# Designing a minibinder against an archaeal HPt domain-containing protein

The target is an HPt domain-containing protein from Archaea.

Target sequence: MSDEFLRMARQEIQSELENLNKIFLSCVNDEQLSNRSVEIARHMHKIKGLAPMMGQEKMGEIAKISDMVVKHISSHGILKGAQGIILDAVKRMSSLCNGQTDIQVDDFKKHVMSTWPDIFEF

Starting binder sequence: GIYQLVAEVRRKIAALRPLVAELIPPSESADDINRFLNNTANGASAIEAYVDANIGRLTRREEEKIIADLQEMVEPLDLLDDLLQRIKRRNQ

Backbone model:
Amino acid sequence: MSDEFLRMARQEIQSELENLNKIFLSCVNDEQLSNRSVEIARHMHKIKGLAPMMGQEKMGEIAKISDMVVKHISSHGILKGAQGIILDAVKRMSSLCNGQTDIQVDDFKKHVMSTWPDIFEF
Amino acid sequence: GIYQLVAEVRRKIAALRPLVAELIPPSESADDINRFLNNTANGASAIEAYVDANIGRLTRREEEKIIADLQEMVEPLDLLDDLLQRIKRRNQ
Repeated sequence: MSDEFLRMARQEIQSELENLNKIFLSCVNDEQLSNRSVEIARHMHKIKGLAPMMGQEKMGEIAKISDMVVKHISSHGILKGAQGIILDAVKRMSSLCNGQTDIQVDDFKKHVMSTWPDIFEF
Repeated sequence: GIYQLVAEVRRKIAALRPLVAELIPPSESADDINRFLNNTANGASAIEAYVDANIGRLTRREEEKIIADLQEMVEPLDLLDDLLQRIKRRNQ
């Protein structure tokens, strides 16, 4: 009873996270984050789509919030503090991918929303 | 337009359901995938209902948001299809 789909989906997410980690090797400030924002959003978008299909709702929520932040940067320019927050998101998603179950989504979400309340207006 | 995208989402879901049933044995993974498909279908239907109730009254900004939301639904469906096709090729 091999879960071939789960294995393949995890491999895809791992590939997206590896690409994000590579970006953050050279992306050490908010300006450099902004310059790579479209690329980062693409990776976040894929994780947002894949994570629910493998029962990873926490990872999906982190990816969704991160996608919103990075898309805002693409449209409106640099957000102060964004580099640290998005790097934290990548670390949290990597921990979830490695099987950690104690990663808090609500505190990440609260932090982002309190930092940039205007991004989440509709 | 909006109705074309709703139809596209529905068509992709309809094509995916038998592929999931063929390739993914009953399991938590099958349950997760089917829940994703059901949630996507419900989301597309909710958007359609909203558009129907507001015919002629949607702002350009609202229409652009709706189109973007529907387009975001299509991409995971295409990704799911790609993964299922890869499983199918391995089984052959």

All structures and outcomes here are computed rather than measured, with each effect judged by comparing predicted interfaces.

## The patch around target H45 and K48

Do two binder mutations together, E to D at position 72 and E to D at position 75, leave binding intact?

Yes, and they are predicted to improve it. In binder helix 3, D75 keeps the hydrogen bond that E75 makes to target H45. D72 keeps the salt bridge to target K48 and loses the one to K71, but no longer sits close to the target's negative D67. Less repulsion may contribute. This mutant replaces the starting design as the current lead.

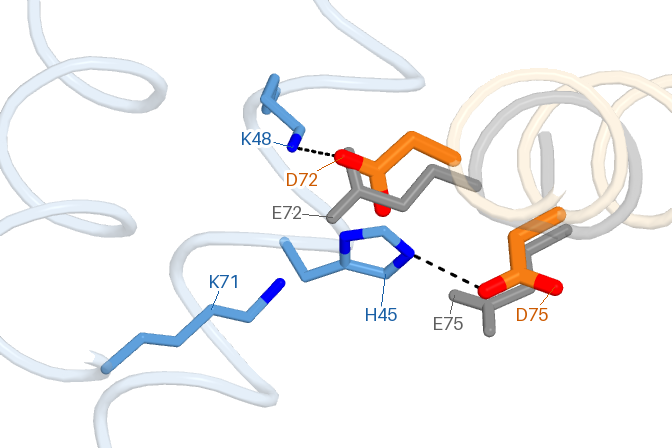
E to D at positions 72 and 75, with old side chains in gray, new ones in orange, and target H45, K48 and K71 in blue. Each close-up shows one of several predicted models, with close polar atoms joined by dashes; a bond that most other predictions lack is treated as absent in the text.

## The surface around target F5 and M53

Is binding impaired by F to S at position 36?

Yes, predicted binding is impaired. F36, in binder helix 2, rests against target M53. Serine still reaches it, but a small polar side chain probably covers methionine poorly. Binder D32 also shifts from target M54 and G55 toward M53. The current lead keeps F36.

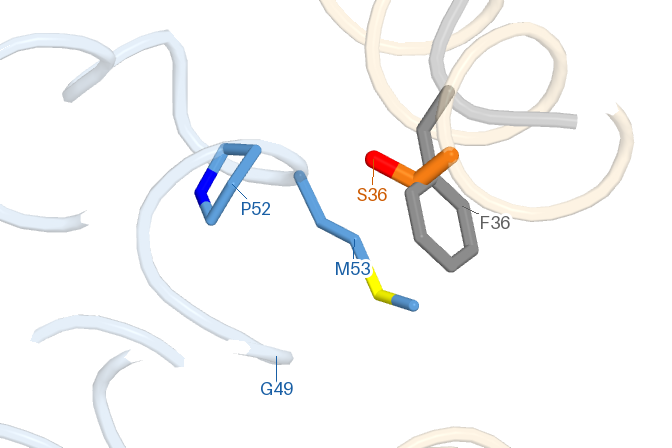
F to S at position 36, with target G49, P52 and M53.

Is binding lost with L to F at position 80?

Predicted binding declines sharply, so leucine stays. Both side chains reach from helix 3 to target F5 and M53, while the mutant loses the contact between binder D32 and target M54. The rigid ring may be too bulky for this space.

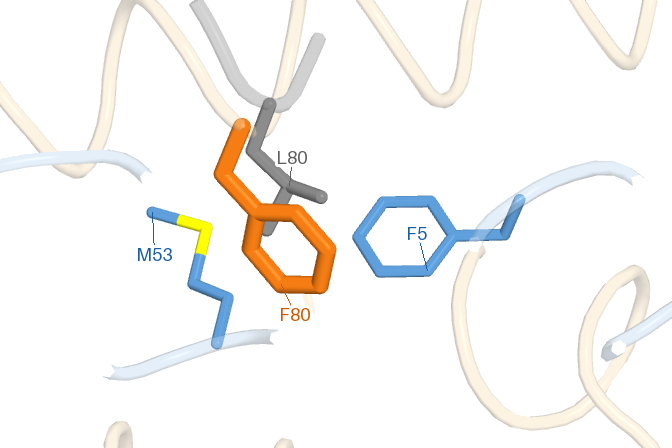
L to F at position 80, beside target F5 and M53.

Compare the mutant carrying L to V at position 80 with the current lead: which binds more tightly?

The current lead does, by a wide predicted margin. Valine still meets target F5 and M53, but binder D32 loses target M54 and G55. Since larger and smaller hydrophobic residues both fare badly, leucine's particular shape seems to matter.

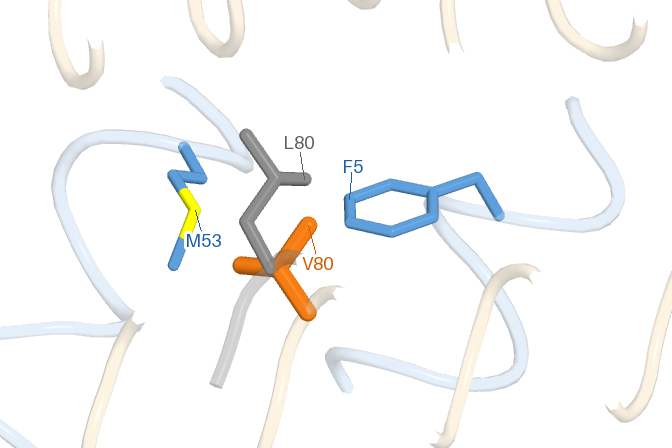
L to V at position 80, beside target F5 and M53.

Tighter or looser binding after F to N at position 36 and D to N at position 75?

Much looser, the prediction says, and neither mutation is kept. N36 still touches target M53, and N75 retains the hydrogen bond to target H45, though binder D32 again loses target M54 and G55. Removing the ring, the negative charge or both could be responsible.

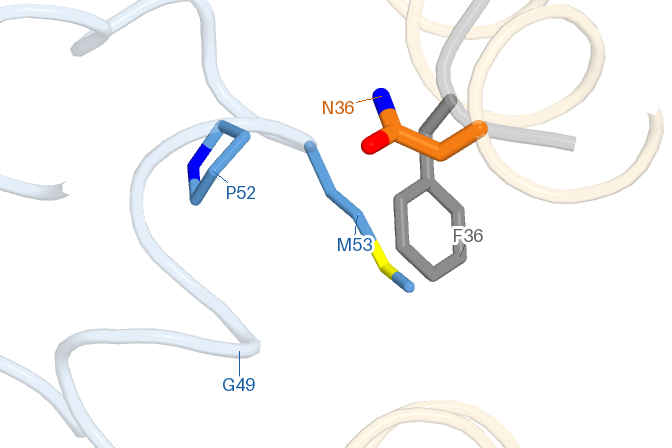
F to N at position 36, with target G49, P52 and M53.

Compared with the current lead, does the mutant with F to Y at position 36 bind better?

No, modelled binding declines. Tyrosine keeps target M53 and adds P52, yet binder D32 shifts as it does with serine. A ring alone is apparently not enough: every replacement tried here is more polar than phenylalanine, which stays.

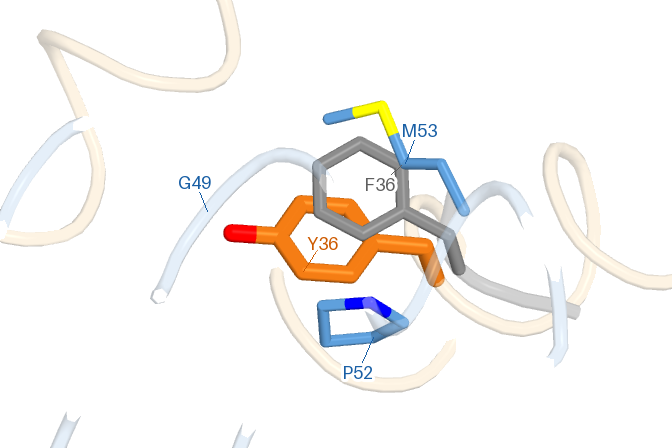
F to Y at position 36, with target G49, P52 and M53.

## The helical face around target L50 and A9

Does L to M at position 79 leave binding intact?

Yes, and predicted binding improves. Both side chains lie against target K46 and L50, so the contacts alone do not explain the gain. Flexible, unbranched methionine may settle more easily between binder helix 3 and the target. M79 joins the current lead.

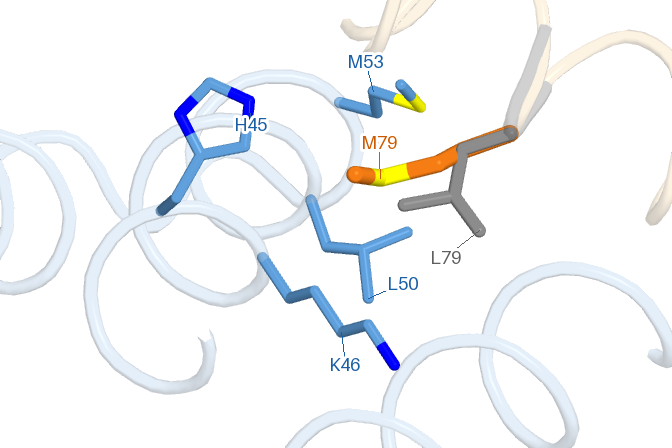
L to M at position 79, with target H45, K46, L50 and M53.

Is binding impaired by P to E at position 76 together with L to F at position 83?

Yes, it is predicted to weaken, and both helix 3 mutations are dropped. E76 touches target G49, as proline does. F83 keeps leucine's partners, target F5, M8 and A9, and adds E12 and L50. However, binder R86 loses its salt bridge to target E12, and binder S29 its hydrogen bond to target D3. Crowding by the ring or a poorly placed charge could be at fault.

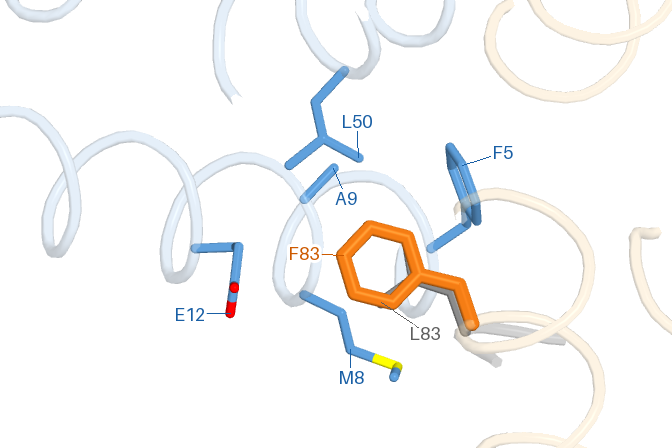
L to F at position 83, with target F5, M8, A9, E12 and L50.

Is binding lost with I to E at position 33 and L to I at position 83?

Yes, predicted binding falls steeply. In the current lead, which stands, I33 and L83 both touch target F5. The mutant cannot be placed reliably on the target, so its contacts are unknown. A charge beside that ring, or altered branching at position 83, might disrupt the hydrophobic cluster.

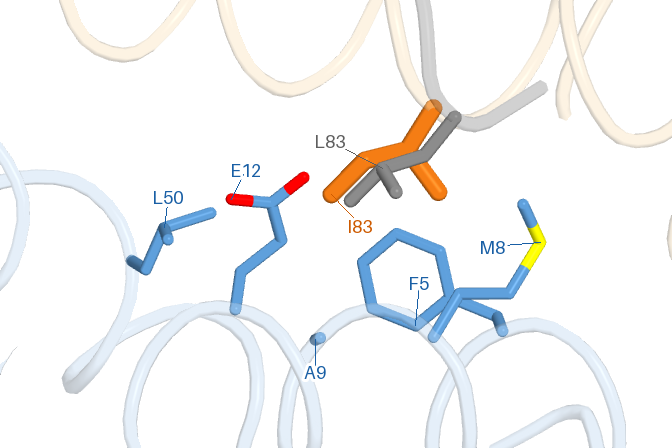
L to I at position 83, with target F5, M8, A9, E12 and L50.

## The target's C-terminal tail and the binder's periphery

Which binds more tightly, the mutant with E to Q at position 62 or the current lead?

The mutant does, according to the prediction. E62, in helix 3, has no stable partner, whereas Q62 lies against target F122, as binder Y50 and I66 now do too. Removing a negative charge may let the target's acidic tail approach. Q62 is carried forward.

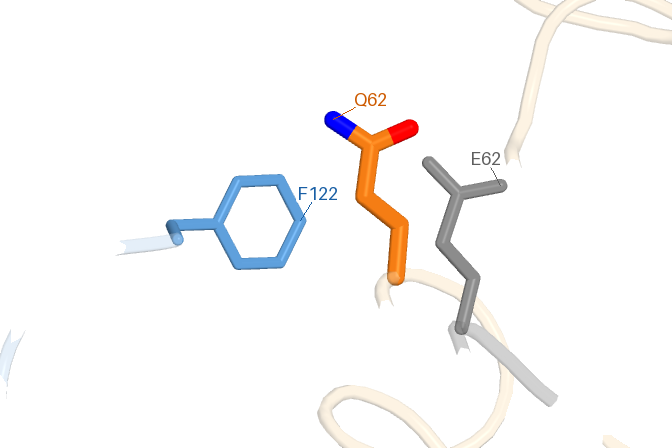
E to Q at position 62, beside target F122.

Tighter or looser binding after D to G at position 82?

Neither, really, in the model. This helix 3 position makes no lasting target contact before or after. Glycine often destabilizes helices, but no cost is apparent here. The current lead keeps D82.

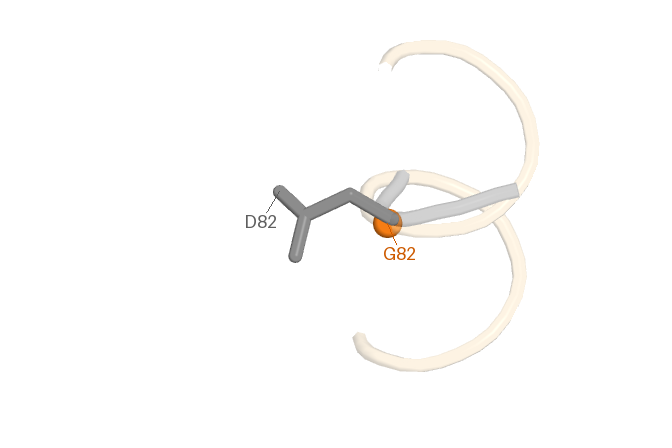
D to G at position 82, with no target residue near enough to draw.

Does A to L at position 30 improve binding over the current lead?

No, predicted binding is on a par, and alanine stays. Neither side chain engages the target steadily from helix 2, so the extra hydrophobic surface probably goes unused. Elsewhere, binder R61 gains a hydrogen bond to the backbone of target D118, without evident benefit.

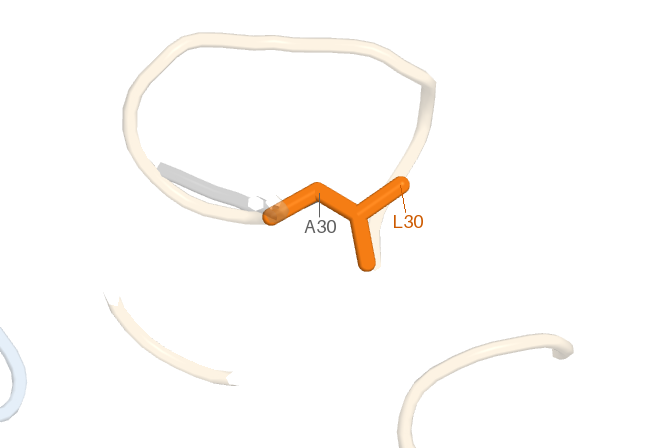
A to L at position 30, with no target residue near enough to draw.

## The charged edges and the loop at target G55

Does D to E at position 72 leave binding intact?

No, it impairs predicted binding. Glutamate keeps the salt bridge to target K48 and regains K71, but again approaches the like charge of target D67. Binder Y50, R61 and Q62 also lose contacts with the target's tail. This reversal isolates position 72 and suggests that the shorter acid, which is kept, places its charge better.

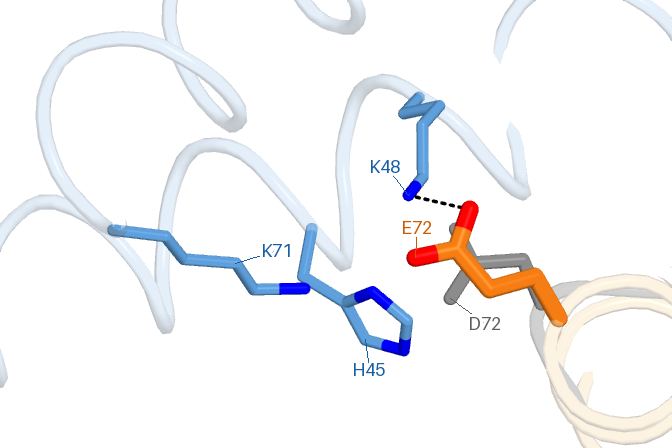
D to E at position 72, with target H45, K48 and K71.

Is binding impaired by R to N at position 90?

No, it is expected to be preserved. Near the end of helix 3, R90 forms a salt bridge with target E4 but lies near the positive target R7. Asparagine hydrogen-bonds to E4 instead, so lost attraction and relieved repulsion may cancel. R90 remains.

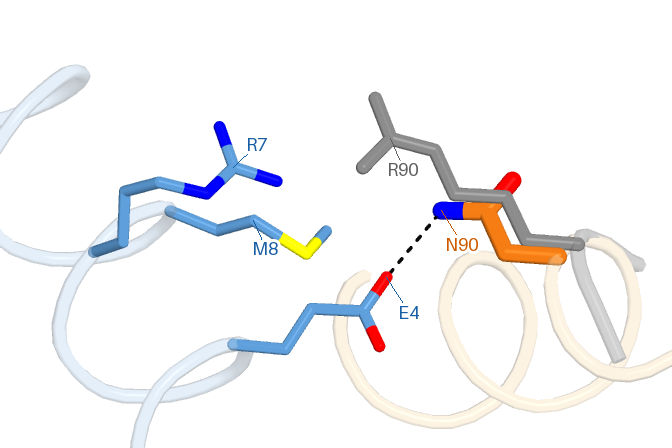
R to N at position 90, with target E4, R7 and M8.

Is binding lost with E to Q at position 28 and D to Y at position 32?

No, computed binding holds about level. In helix 2, position 28 has no consistent target partner either way. Y32 keeps aspartate's contacts with target M54 and G55 and also reaches L6, which suggests room for a larger residue. Neither mutation is adopted.

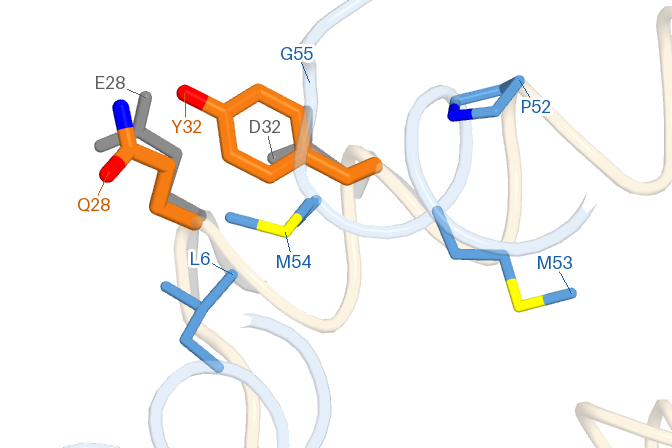
D to Y at position 32 and E to Q at position 28, with target L6, P52, M53, M54 and G55.

## The helix around target K46 and G49

Compare the current lead with the mutant carrying M to Q at position 79 and R to M at position 90: which binds more tightly?

Neither; they look equivalent in the prediction, so the current lead stands. Q79 keeps target L50 but loses K46 and G49. M90 gives up the salt bridge and only grazes target E4 and M8. A new hydrogen bond from binder K65 to the backbone of target E121 may compensate.

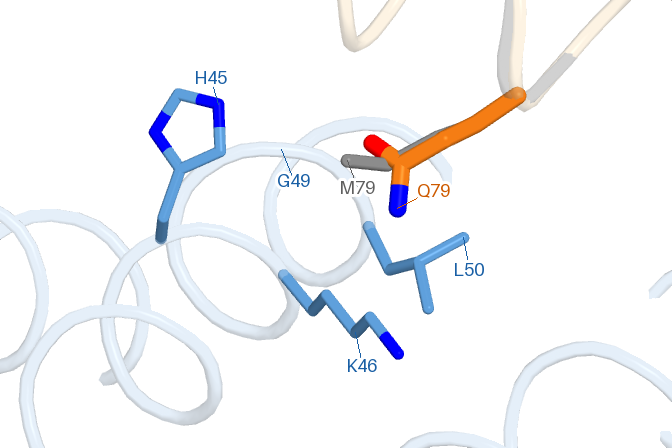
M to Q at position 79, with target H45, K46, G49 and L50.

Tighter or looser binding after D to Y at position 72 and M to L at position 79?

Far looser, as modelled, and neither is kept. Y72 leans on target H45 and K71 but cannot form the salt bridge to K48. L79 keeps target L50 and trades K46 and G49 for E12, while binder R61 and Q62 lose tail contacts. Leucine has already ranked below methionine here, and the missing charge plausibly adds to the cost.

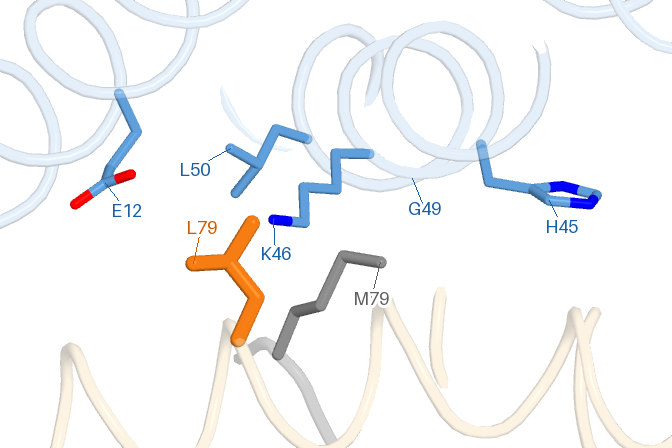
M to L at position 79, with target E12, H45, K46, G49 and L50.

Set against the current lead, does the mutant with P to A at position 76 bind better?

Yes, predicted binding improves, and A76 is adopted. Both residues sit against target G49, but binder R61 and K65 now gain hydrogen bonds to the backbones of target D118 and I119, respectively. Proline lacks the backbone NH that a helix relies on, so alanine may make helix 3 more regular while staying small.

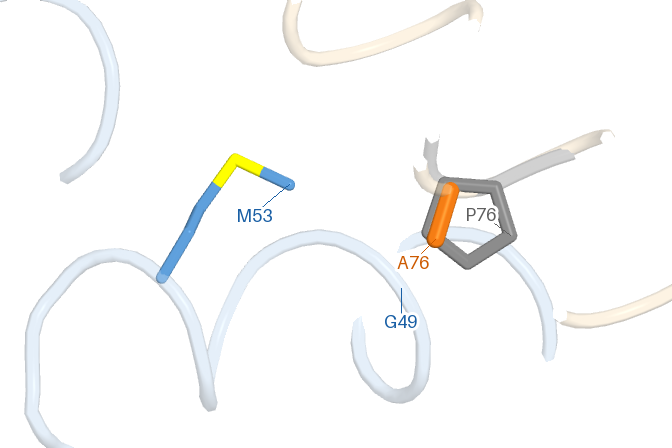
P to A at position 76, with target G49 and M53.

## The whole interface

The best design overall carries Q62, D72, D75, A76 and M79. It ranks far above the start, and its interface is predicted with confidence.

Final binder sequence: GIYQLVAEVRRKIAALRPLVAELIPPSESADDINRFLNNTANGASAIEAYVDANIGRLTRRQEEKIIADLQDMVDALDMLDDLLQRIKRRNQ

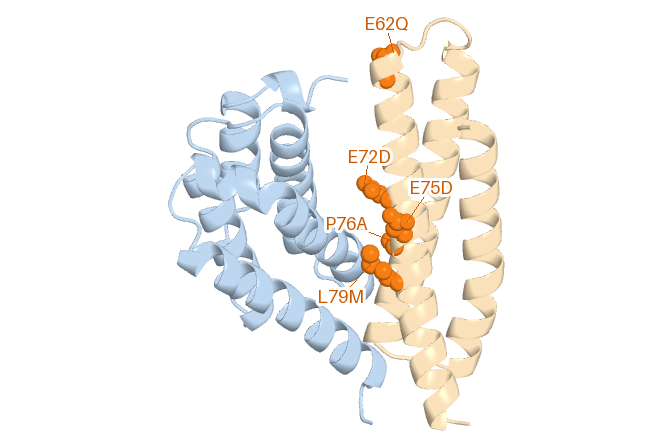
The final complex, with the target in pale blue, the binder in pale orange, and side chains that differ from the start as orange spheres.

The predictions favor a binder that covers target F5, M8, A9 and M53 with closely fitted hydrophobic side chains: I33, F36, L80 and L83, supported by I24 and I87. Facing target G49 and L50, they prefer small, helix-friendly alanine at binder position 76 and methionine over leucine at 79, where glutamine, also unbranched, is tolerated in a double mutant.

Around this core, they favor a short acid at binder position 72 for target K48, with binder D75 hydrogen-bonding to target H45, and neutral glutamine at 62 beside the target's acidic tail. Binder positions 28, 30, 32, 82 and 90 accept the mutations tried without gain.

The predictions argue against polar replacements at position 36, resizing L80, and lengthening the acid at 72. They also disfavor a charge at 33 or 76, uncharged residues at 72 or 75, and reshaping L83, although that evidence comes only from paired mutations.